A tryptophan flanked by leucines lies in the largely helical binding site of the target, sigma-70 region 2 from Hoylesella marshii. The binder is a 64-residue miniprotein with two helices joined by a loop. All structures and binding effects here are computed, not measured.

Target sequence: MLIAVDILLIHPFIKVTTDKNRSMQQEEFEQWAPTLHRKAIEVSRGYGLSREDADDMAQDVMLKLWTMRADMSHFHSPVALTAAIAKHAVIDFLRKQRPATAEESLLATVANASSPADELEDRENQLWLEHRMHTLPNTEHTLLYMRQVEQRSTEEMSRLLGLSPASVRTILSRARTRLLNDIRQHLNP

Starting binder, the first parent: MDDEEKKKELRRIIKRFIRKLRFLGYTIPSLFGSDDPKFLERIQEVLAEEGEEFRKELKKVLKR

The two are predicted to dock like this:
């Protein structure tokens, strides 16, 4: 269940609209805090952490968010940022719980490299991903964007689009299967 | 195959594998999440497939 989580790293894809500089003030952060804390717990529990470990993780995530509150305008939303930070923290926690495979360890090392050549490759990979996303059928694109960028729950997407939760899950699964096939073809034409 | 030609081929294989891994490290976290644990198993399969192909390519060059 958890072996592939080492590849779930934060990437620039979440930073999609940043033309406006907007620092979050202390009062605004305090009003967001219950929502962000709940999201951090939700993400942590979704990866299978116990209630106790998820609570500890959420506290660490909230401290990180507080320290970076001035930069929050660089991200799509405070909720999306929280989910991304929580995902990173959970992956690190789970890696310490069991050995990664050689491929998983190398992937984490390569993905975290930050040389100028690595940054150019990341931009090329971003362009590939953006192009592929635009070629998805509209409903698949919309649901995947809501899930991955906006970090909306299945229940929220079901309500917003008038789809059953089962339909939301089915359409997301179809979108992800298409993209995984495209990824495989891109790696091995 | 002489040693220089063998070294050149090995560098090409390693460089291509590293680029594939960086591509996966970017795309997978952007498109998938914890909401479907069975996709995590599929992602692990993709990584294992690429690792096996890499090892096969290395073995071919080292046997020449």
């Amino acid at each position: 269940m958890l072996i592939a989580v080492d590849i779930l790293l934060i990437h620039p894809f979440i930073k999609v609209t940043t033309d406006k500089n907007r620092s979050m003030q202390q009062e605004e952060f305090e009003q967001w805090a219950p929502t962000l804390h709940r999201k951090a717990i939700e993400v942590s529990r979704g990866y299978g952490l116990s209630r106790e470990d998820a609570d500890d993780m959420a506290q660490d995530v909230m401290l990180k968010l507080w320290t970076m509150r001035a930069d929050m305008s660089h991200f799509h939303s405070p909720v999306a940022l929280t989910a991304a930070i929580a995902k990173h923290a959970v992956i690190d926690f789970l890696r310490k719980q069991r050995p990664a495979t050689a491929e998983e360890s190398l992937l984490a090392t390569v993905a975290n490299a930050s040389s100028p050549a690595d940054e150019l490759e990341d931009r090329e990979n971003q362009l590939w991903l953006e192009h592929r996303m635009h070629t998805l059928p509209n409903t698949e694109h919309t649901l995947l964007y809501m899930r991955q960028v906006e970090q909306r729950s299945t229940e929220e997407m079901s309500r917003l689009l008038g789809l059953s939760p089962a339909s939301v899950r089915t359409i997301l699964s179809r979108a992800r299967t298409r993209l995984l096939n495209d990824i495989r073809q891109h790696l091995n034409p | 195959m002489d040693d220089e030609e063998k070294k050149k081929e090995l560098r090409r294989i390693i460089k291509r594998f590293i680029r594939k891994l960086r591509f996966l490290g970017y795309t997978i976290p952007s498109l998938f999440g914890s909401d479907d644990p069975k996709f995590l198993e599929r992602i692990q399969e993709v990584l294992a497939e690429e690792g096996e192909e890499f090892r096969k390519e290395l073995k071919k060059v080292l046997k020449r």

Do phenylalanine in place of Leu24 and glutamine in place of Ser34 compromise predicted binding relative to the parent? Yes, severely. On the first helix, Leu24 touches target Leu187, and the larger ring also reaches Leu180, Ile183 and Arg184. Loop residue 34 trades target Tyr47 for Ala80. The binder sits differently, so the ring's extra contacts may come at the expense of the overall fit.

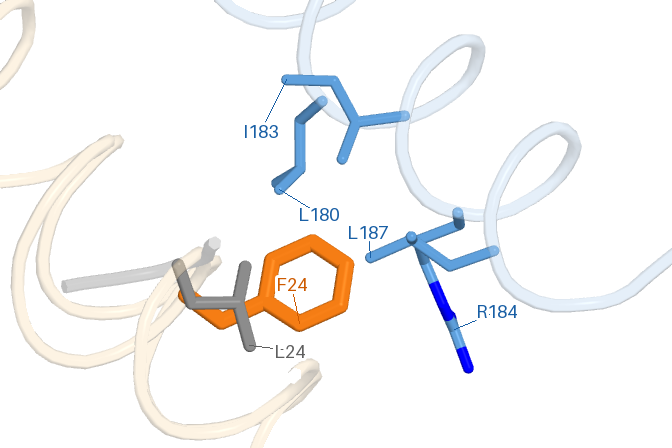
Phenylalanine (orange) in place of Leu24 (gray), with target Leu180, Ile183, Arg184 and Leu187 (blue). The close-ups each come from a single predicted structure, whose polar contacts are dashed; the discussion ignores those that don't recur across predictions.

Is the interaction likely to be reinforced by tyrosine in place of Pro29 and threonine in place of Leu31? No, it is likely to be badly undermined. In the parent's first helix, Pro29 meets target Leu9, while Leu31 nestles against target Leu129, Met133 and Leu179. The mutant cannot be placed reliably; small, polar threonine may suit that hydrophobic patch poorly.

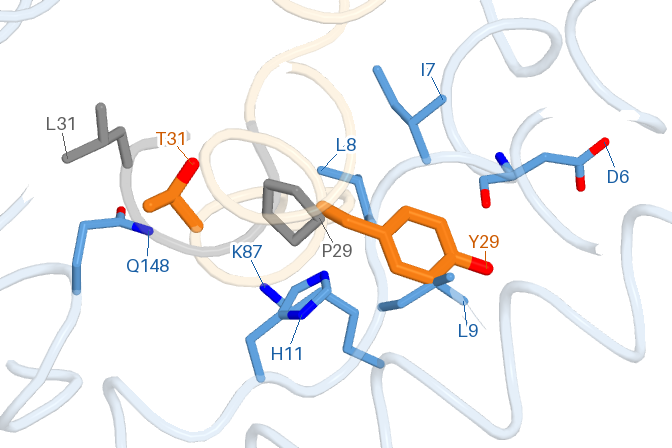
Tyrosine in place of Pro29 and threonine in place of Leu31, with target Leu9 and Gln148.

In the model, do isoleucine in place of Leu24 and leucine in place of Phe32 tighten or loosen the complex? They loosen it greatly. Residue 24 still touches target Leu187, but the binder docks differently. Loop residue 32 gives up its backbone hydrogen bond to target Gln148 for one to Arg176, and its packing moves from Arg176 to Met133 and Leu179. The aromatic ring may help position the loop.

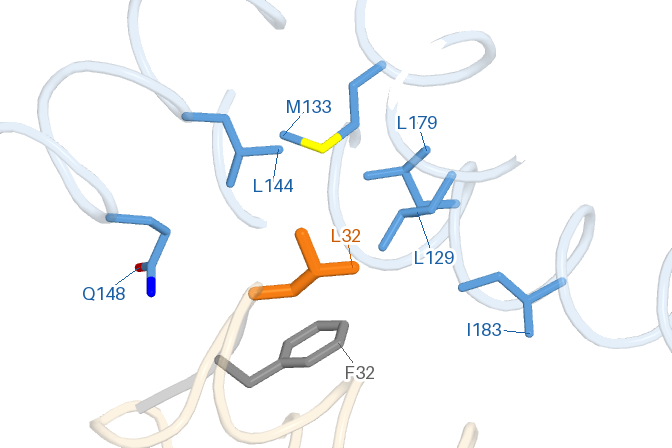
Leucine in place of Phe32, with target Met133, Gln148 and Leu179.

Do methionine in place of Ile18 and arginine in place of Glu45 compromise predicted binding? Yes, they do. In a changed orientation, first-helix residue 18 moves from target Val110 to Ala111. On the second helix, Glu45 grazes target Arg184, whereas arginine finds no lasting partner, perhaps because like charges repel.

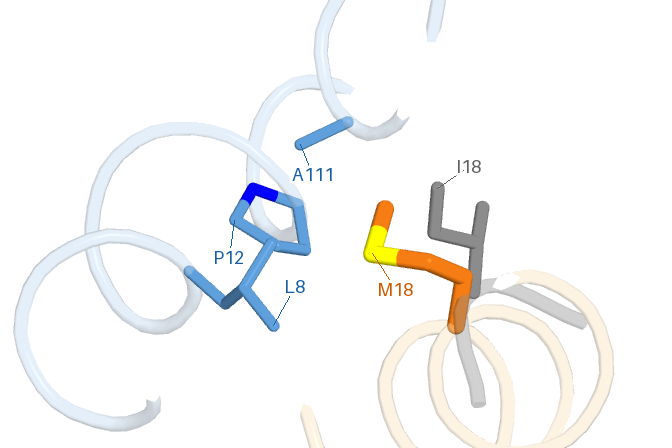
Methionine in place of Ile18, with target Leu8, Pro12 and Ala111.

Are phenylalanine in place of Tyr26 and isoleucine in place of Val46 likely to reinforce the interaction? No, they are likely to weaken it sharply. First-helix residue 26 loses its hydroxyl and leaves target Pro12, Asn125 and Gln126 for Ala84 and Ile85 in a rearranged complex. Second-helix residue 46 keeps target Arg184 but loses Leu180. The hydroxyl may favor the original, more polar surroundings.

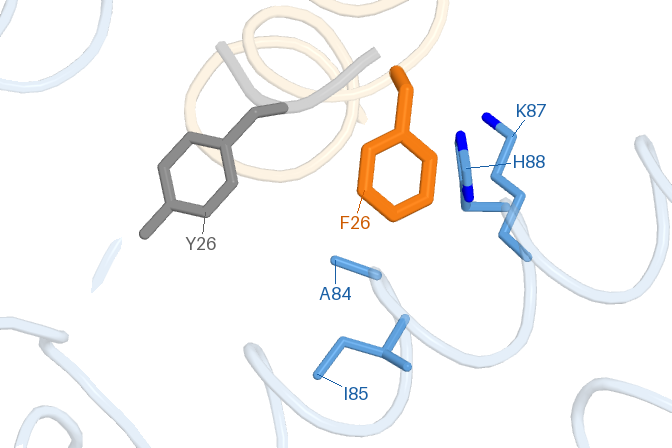
Phenylalanine in place of Tyr26, with target Ala84 and Ile85.

Does the modelled complex tighten or loosen with leucine in place of Phe23 and arginine in place of Phe32? It loosens. On the first helix, Phe23 rests against target Asn125, Trp128, Ile183, His186 and Leu187. With the binder reoriented, leucine misses Trp128 and His186, and Arg32 holds nothing consistently. Losing either ring could explain the decline.

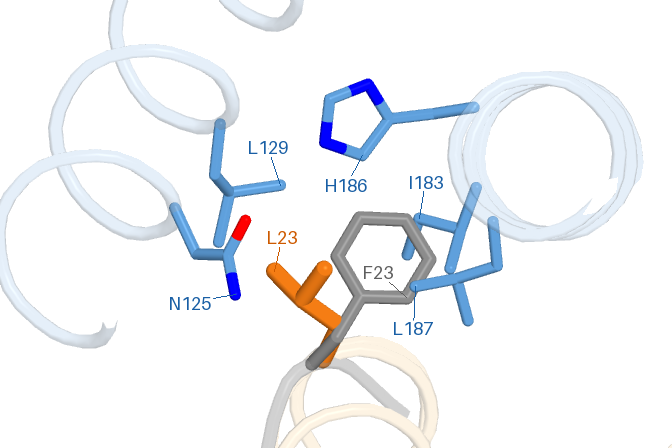
Leucine in place of Phe23, with target Asn125, Ile183 and Leu187.

Is predicted binding compromised by leucine in place of Lys20 and threonine in place of Tyr26? Yes, heavily. The parent's Lys20, on the first helix, lies along target Leu187 and hydrogen-bonds to Asn188. Leucine's side chain cannot make that bond, and threonine lacks tyrosine's reach, but without a dependable structure these explanations remain guesses.

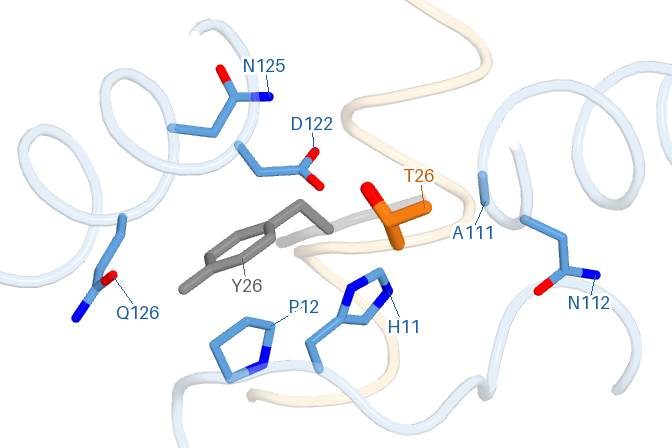
Threonine in place of Tyr26, with target Pro12, Asn125 and Gln126.

Is the interaction likely to be reinforced by histidine in place of Phe23 and alanine in place of Tyr26? No, it is expected to be far weaker. No clear binding arrangement emerges. Histidine is more polar than phenylalanine and alanine has no ring, which plausibly erodes the packing around target Asn125 and Trp128.

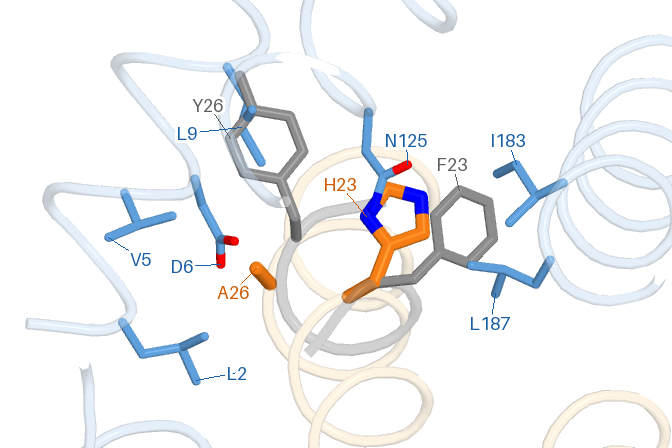
Histidine in place of Phe23 and alanine in place of Tyr26, with target Asn125, Ile183 and Leu187.

In the model, do glutamine in place of Val46 and threonine in place of Glu50 tighten or loosen the complex? They loosen it drastically. The binder settles differently, with Gln46 hydrogen-bonding to the backbone of target Leu180. A turn along the second helix, Thr50 loses glutamate's contact with target Leu187 and its hydrogen bond to Asn188. The new bond apparently cannot compensate.

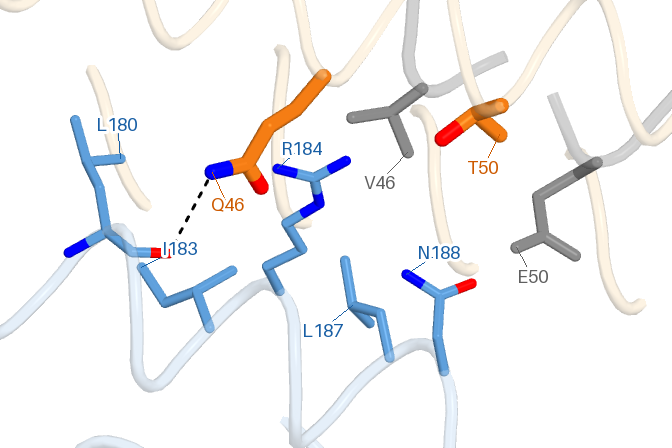
Glutamine in place of Val46 and threonine in place of Glu50, with target Leu180, Leu187 and Asn188.

Do histidine in place of Phe23 and isoleucine in place of Gln44 compromise predicted binding? Yes, severely. The mutant's placement is uncertain. Since second-helix Gln44 only brushes target Glu104 in the parent, suspicion falls on losing the well-packed Phe23, although histidine is not tested alone.

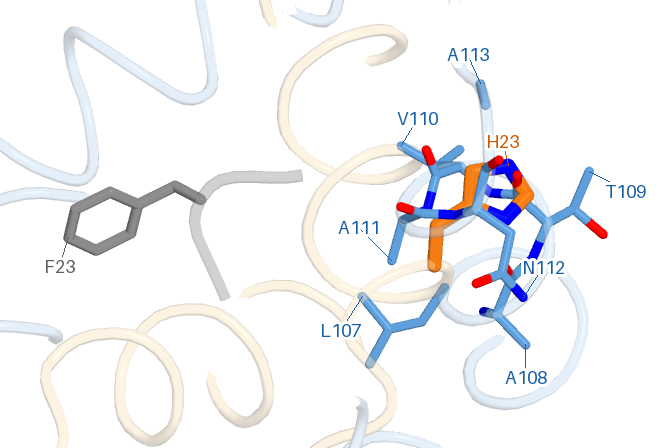
Histidine in place of Phe23, with target Leu107, Val110 and Ala111.

Are serine in place of Arg19 and isoleucine in place of Pro29 likely to reinforce the interaction? No, they likely leave it about as it is, and the parent stays. On the first helix, residue 19 swaps a salt bridge with target Glu121 for a hydrogen bond, while residue 29 leaves target Leu9 and skims Gln148. Gains elsewhere, including binder Phe23 against target Leu129, may offset the losses.

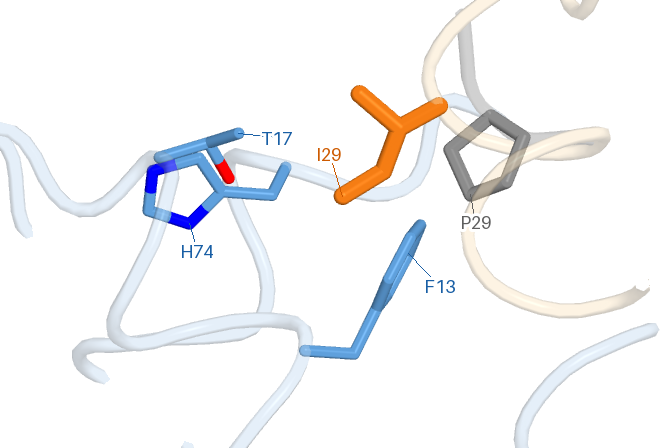
Isoleucine in place of Pro29, with target Phe13, Thr17 and His74.

Does the modelled complex tighten or loosen with glycine in place of Ser34 and isoleucine in place of Val46? It loosens. In an altered arrangement, residue 34 loses target Tyr47 and residue 46 loses target Leu180. Glycine may also make the loop too flexible.

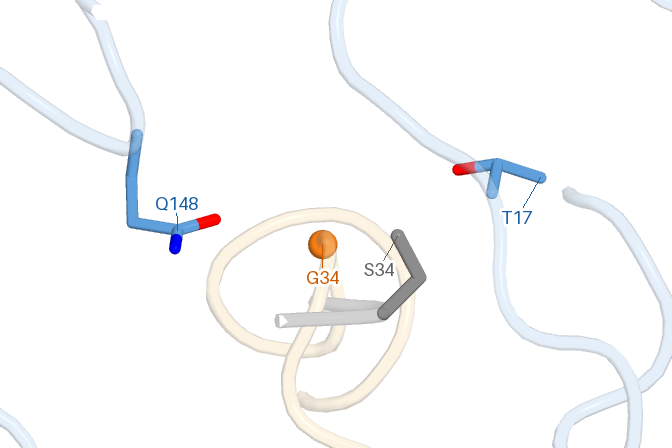
Glycine in place of Ser34, with target Thr17 and Gln148.

Do alanine in place of Pro29 and isoleucine in place of Val46 compromise predicted binding? No, they improve it, and this mutant becomes the parent. Ala29 has no persistent target contact, and Ile46 leans on target Leu180. As the binder shifts, its Phe23, Asp36 and Phe39 gain target Leu129, Arg176 and Leu180, respectively, while some other contacts lapse. Alanine may steady the helix better than proline, but neither substitution is isolated, and Ile46 also appears in poorer mutants.

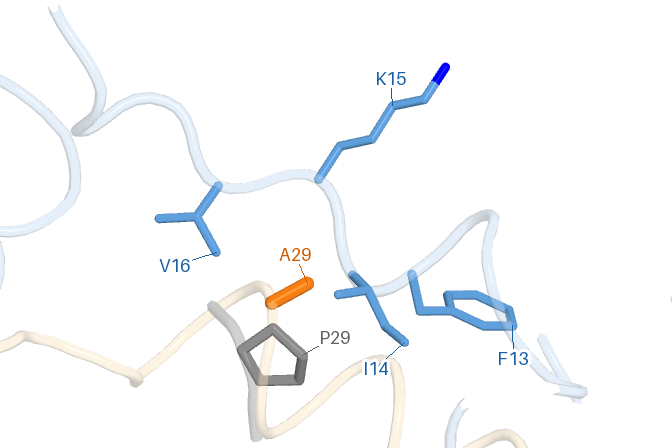
Alanine in place of Pro29, with target Phe13, Ile14, Lys15 and Val16.

Is the interaction likely to be reinforced by alanine in place of the binder's Ile14 and threonine in place of Arg19? No, it is likely left much the same, so neither is kept. First-helix Ala14 retains target Leu106 and Val110 but loses Leu107, which binder Phe54 picks up, perhaps compensating. Thr19 touches target Glu121 without a salt bridge, again suggesting that bridge is dispensable.

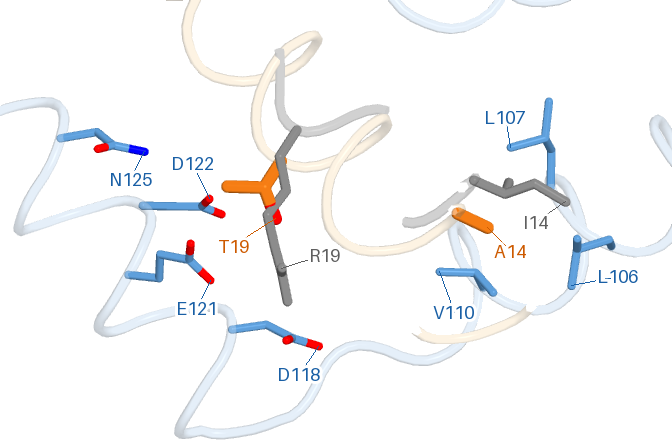
Alanine in place of Ile14 and threonine in place of Arg19, with target Leu106, Val110 and Glu121.

In the model, do valine in place of Thr27 and threonine in place of Ser30 tighten or loosen the complex? They tighten it, and both first-helix substitutions are kept. Valine preserves the contact with target Ile183 while replacing a hydroxyl with a methyl group. Thr30 keeps the backbone hydrogen bond to target Gln148 and adds packing against Leu129 and Met133. Both plausibly match this hydrophobic surface better.

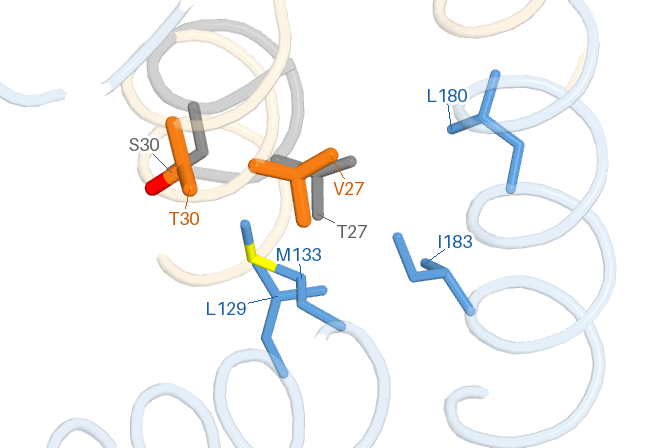
Valine in place of Thr27 and threonine in place of Ser30, with target Leu129, Met133 and Ile183.

The best design carries Val27, Ala29, Thr30 and Ile46, and is predicted to bind far better than the start: MDDEEKKKELRRIIKRFIRKLRFLGYVIATLFGSDDPKFLERIQEILAEEGEEFRKELKKVLKR

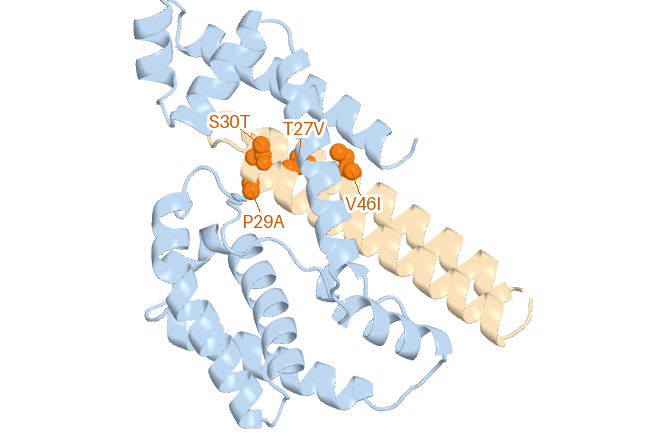
The final complex, with the target pale blue, the binder pale orange and the substituted side chains as orange spheres.

Against this target, the predictions favor a helix that covers the hydrophobic surface around Trp128, Leu129, Met133 and Ile183. On the binder, that means phenylalanine at 23, tyrosine at 26, leucine at 31 and compact branched side chains at 27 and 30, with alanine at 29 and isoleucine at 46 in support. Polar contacts complete the modelled interface: binder Asp35 pairs with target Arg147 and Arg176, and binder Lys20 and Glu50 hydrogen-bond to target Asn188. Binder positions 14 and 19 appear to tolerate smaller residues. Although paired substitutions blur individual blame, the predictions discourage replacing the binder's aromatics at 23, 26 and 32, changing Leu24, Leu31 or Ser34, or giving up the bonds to target Asn188.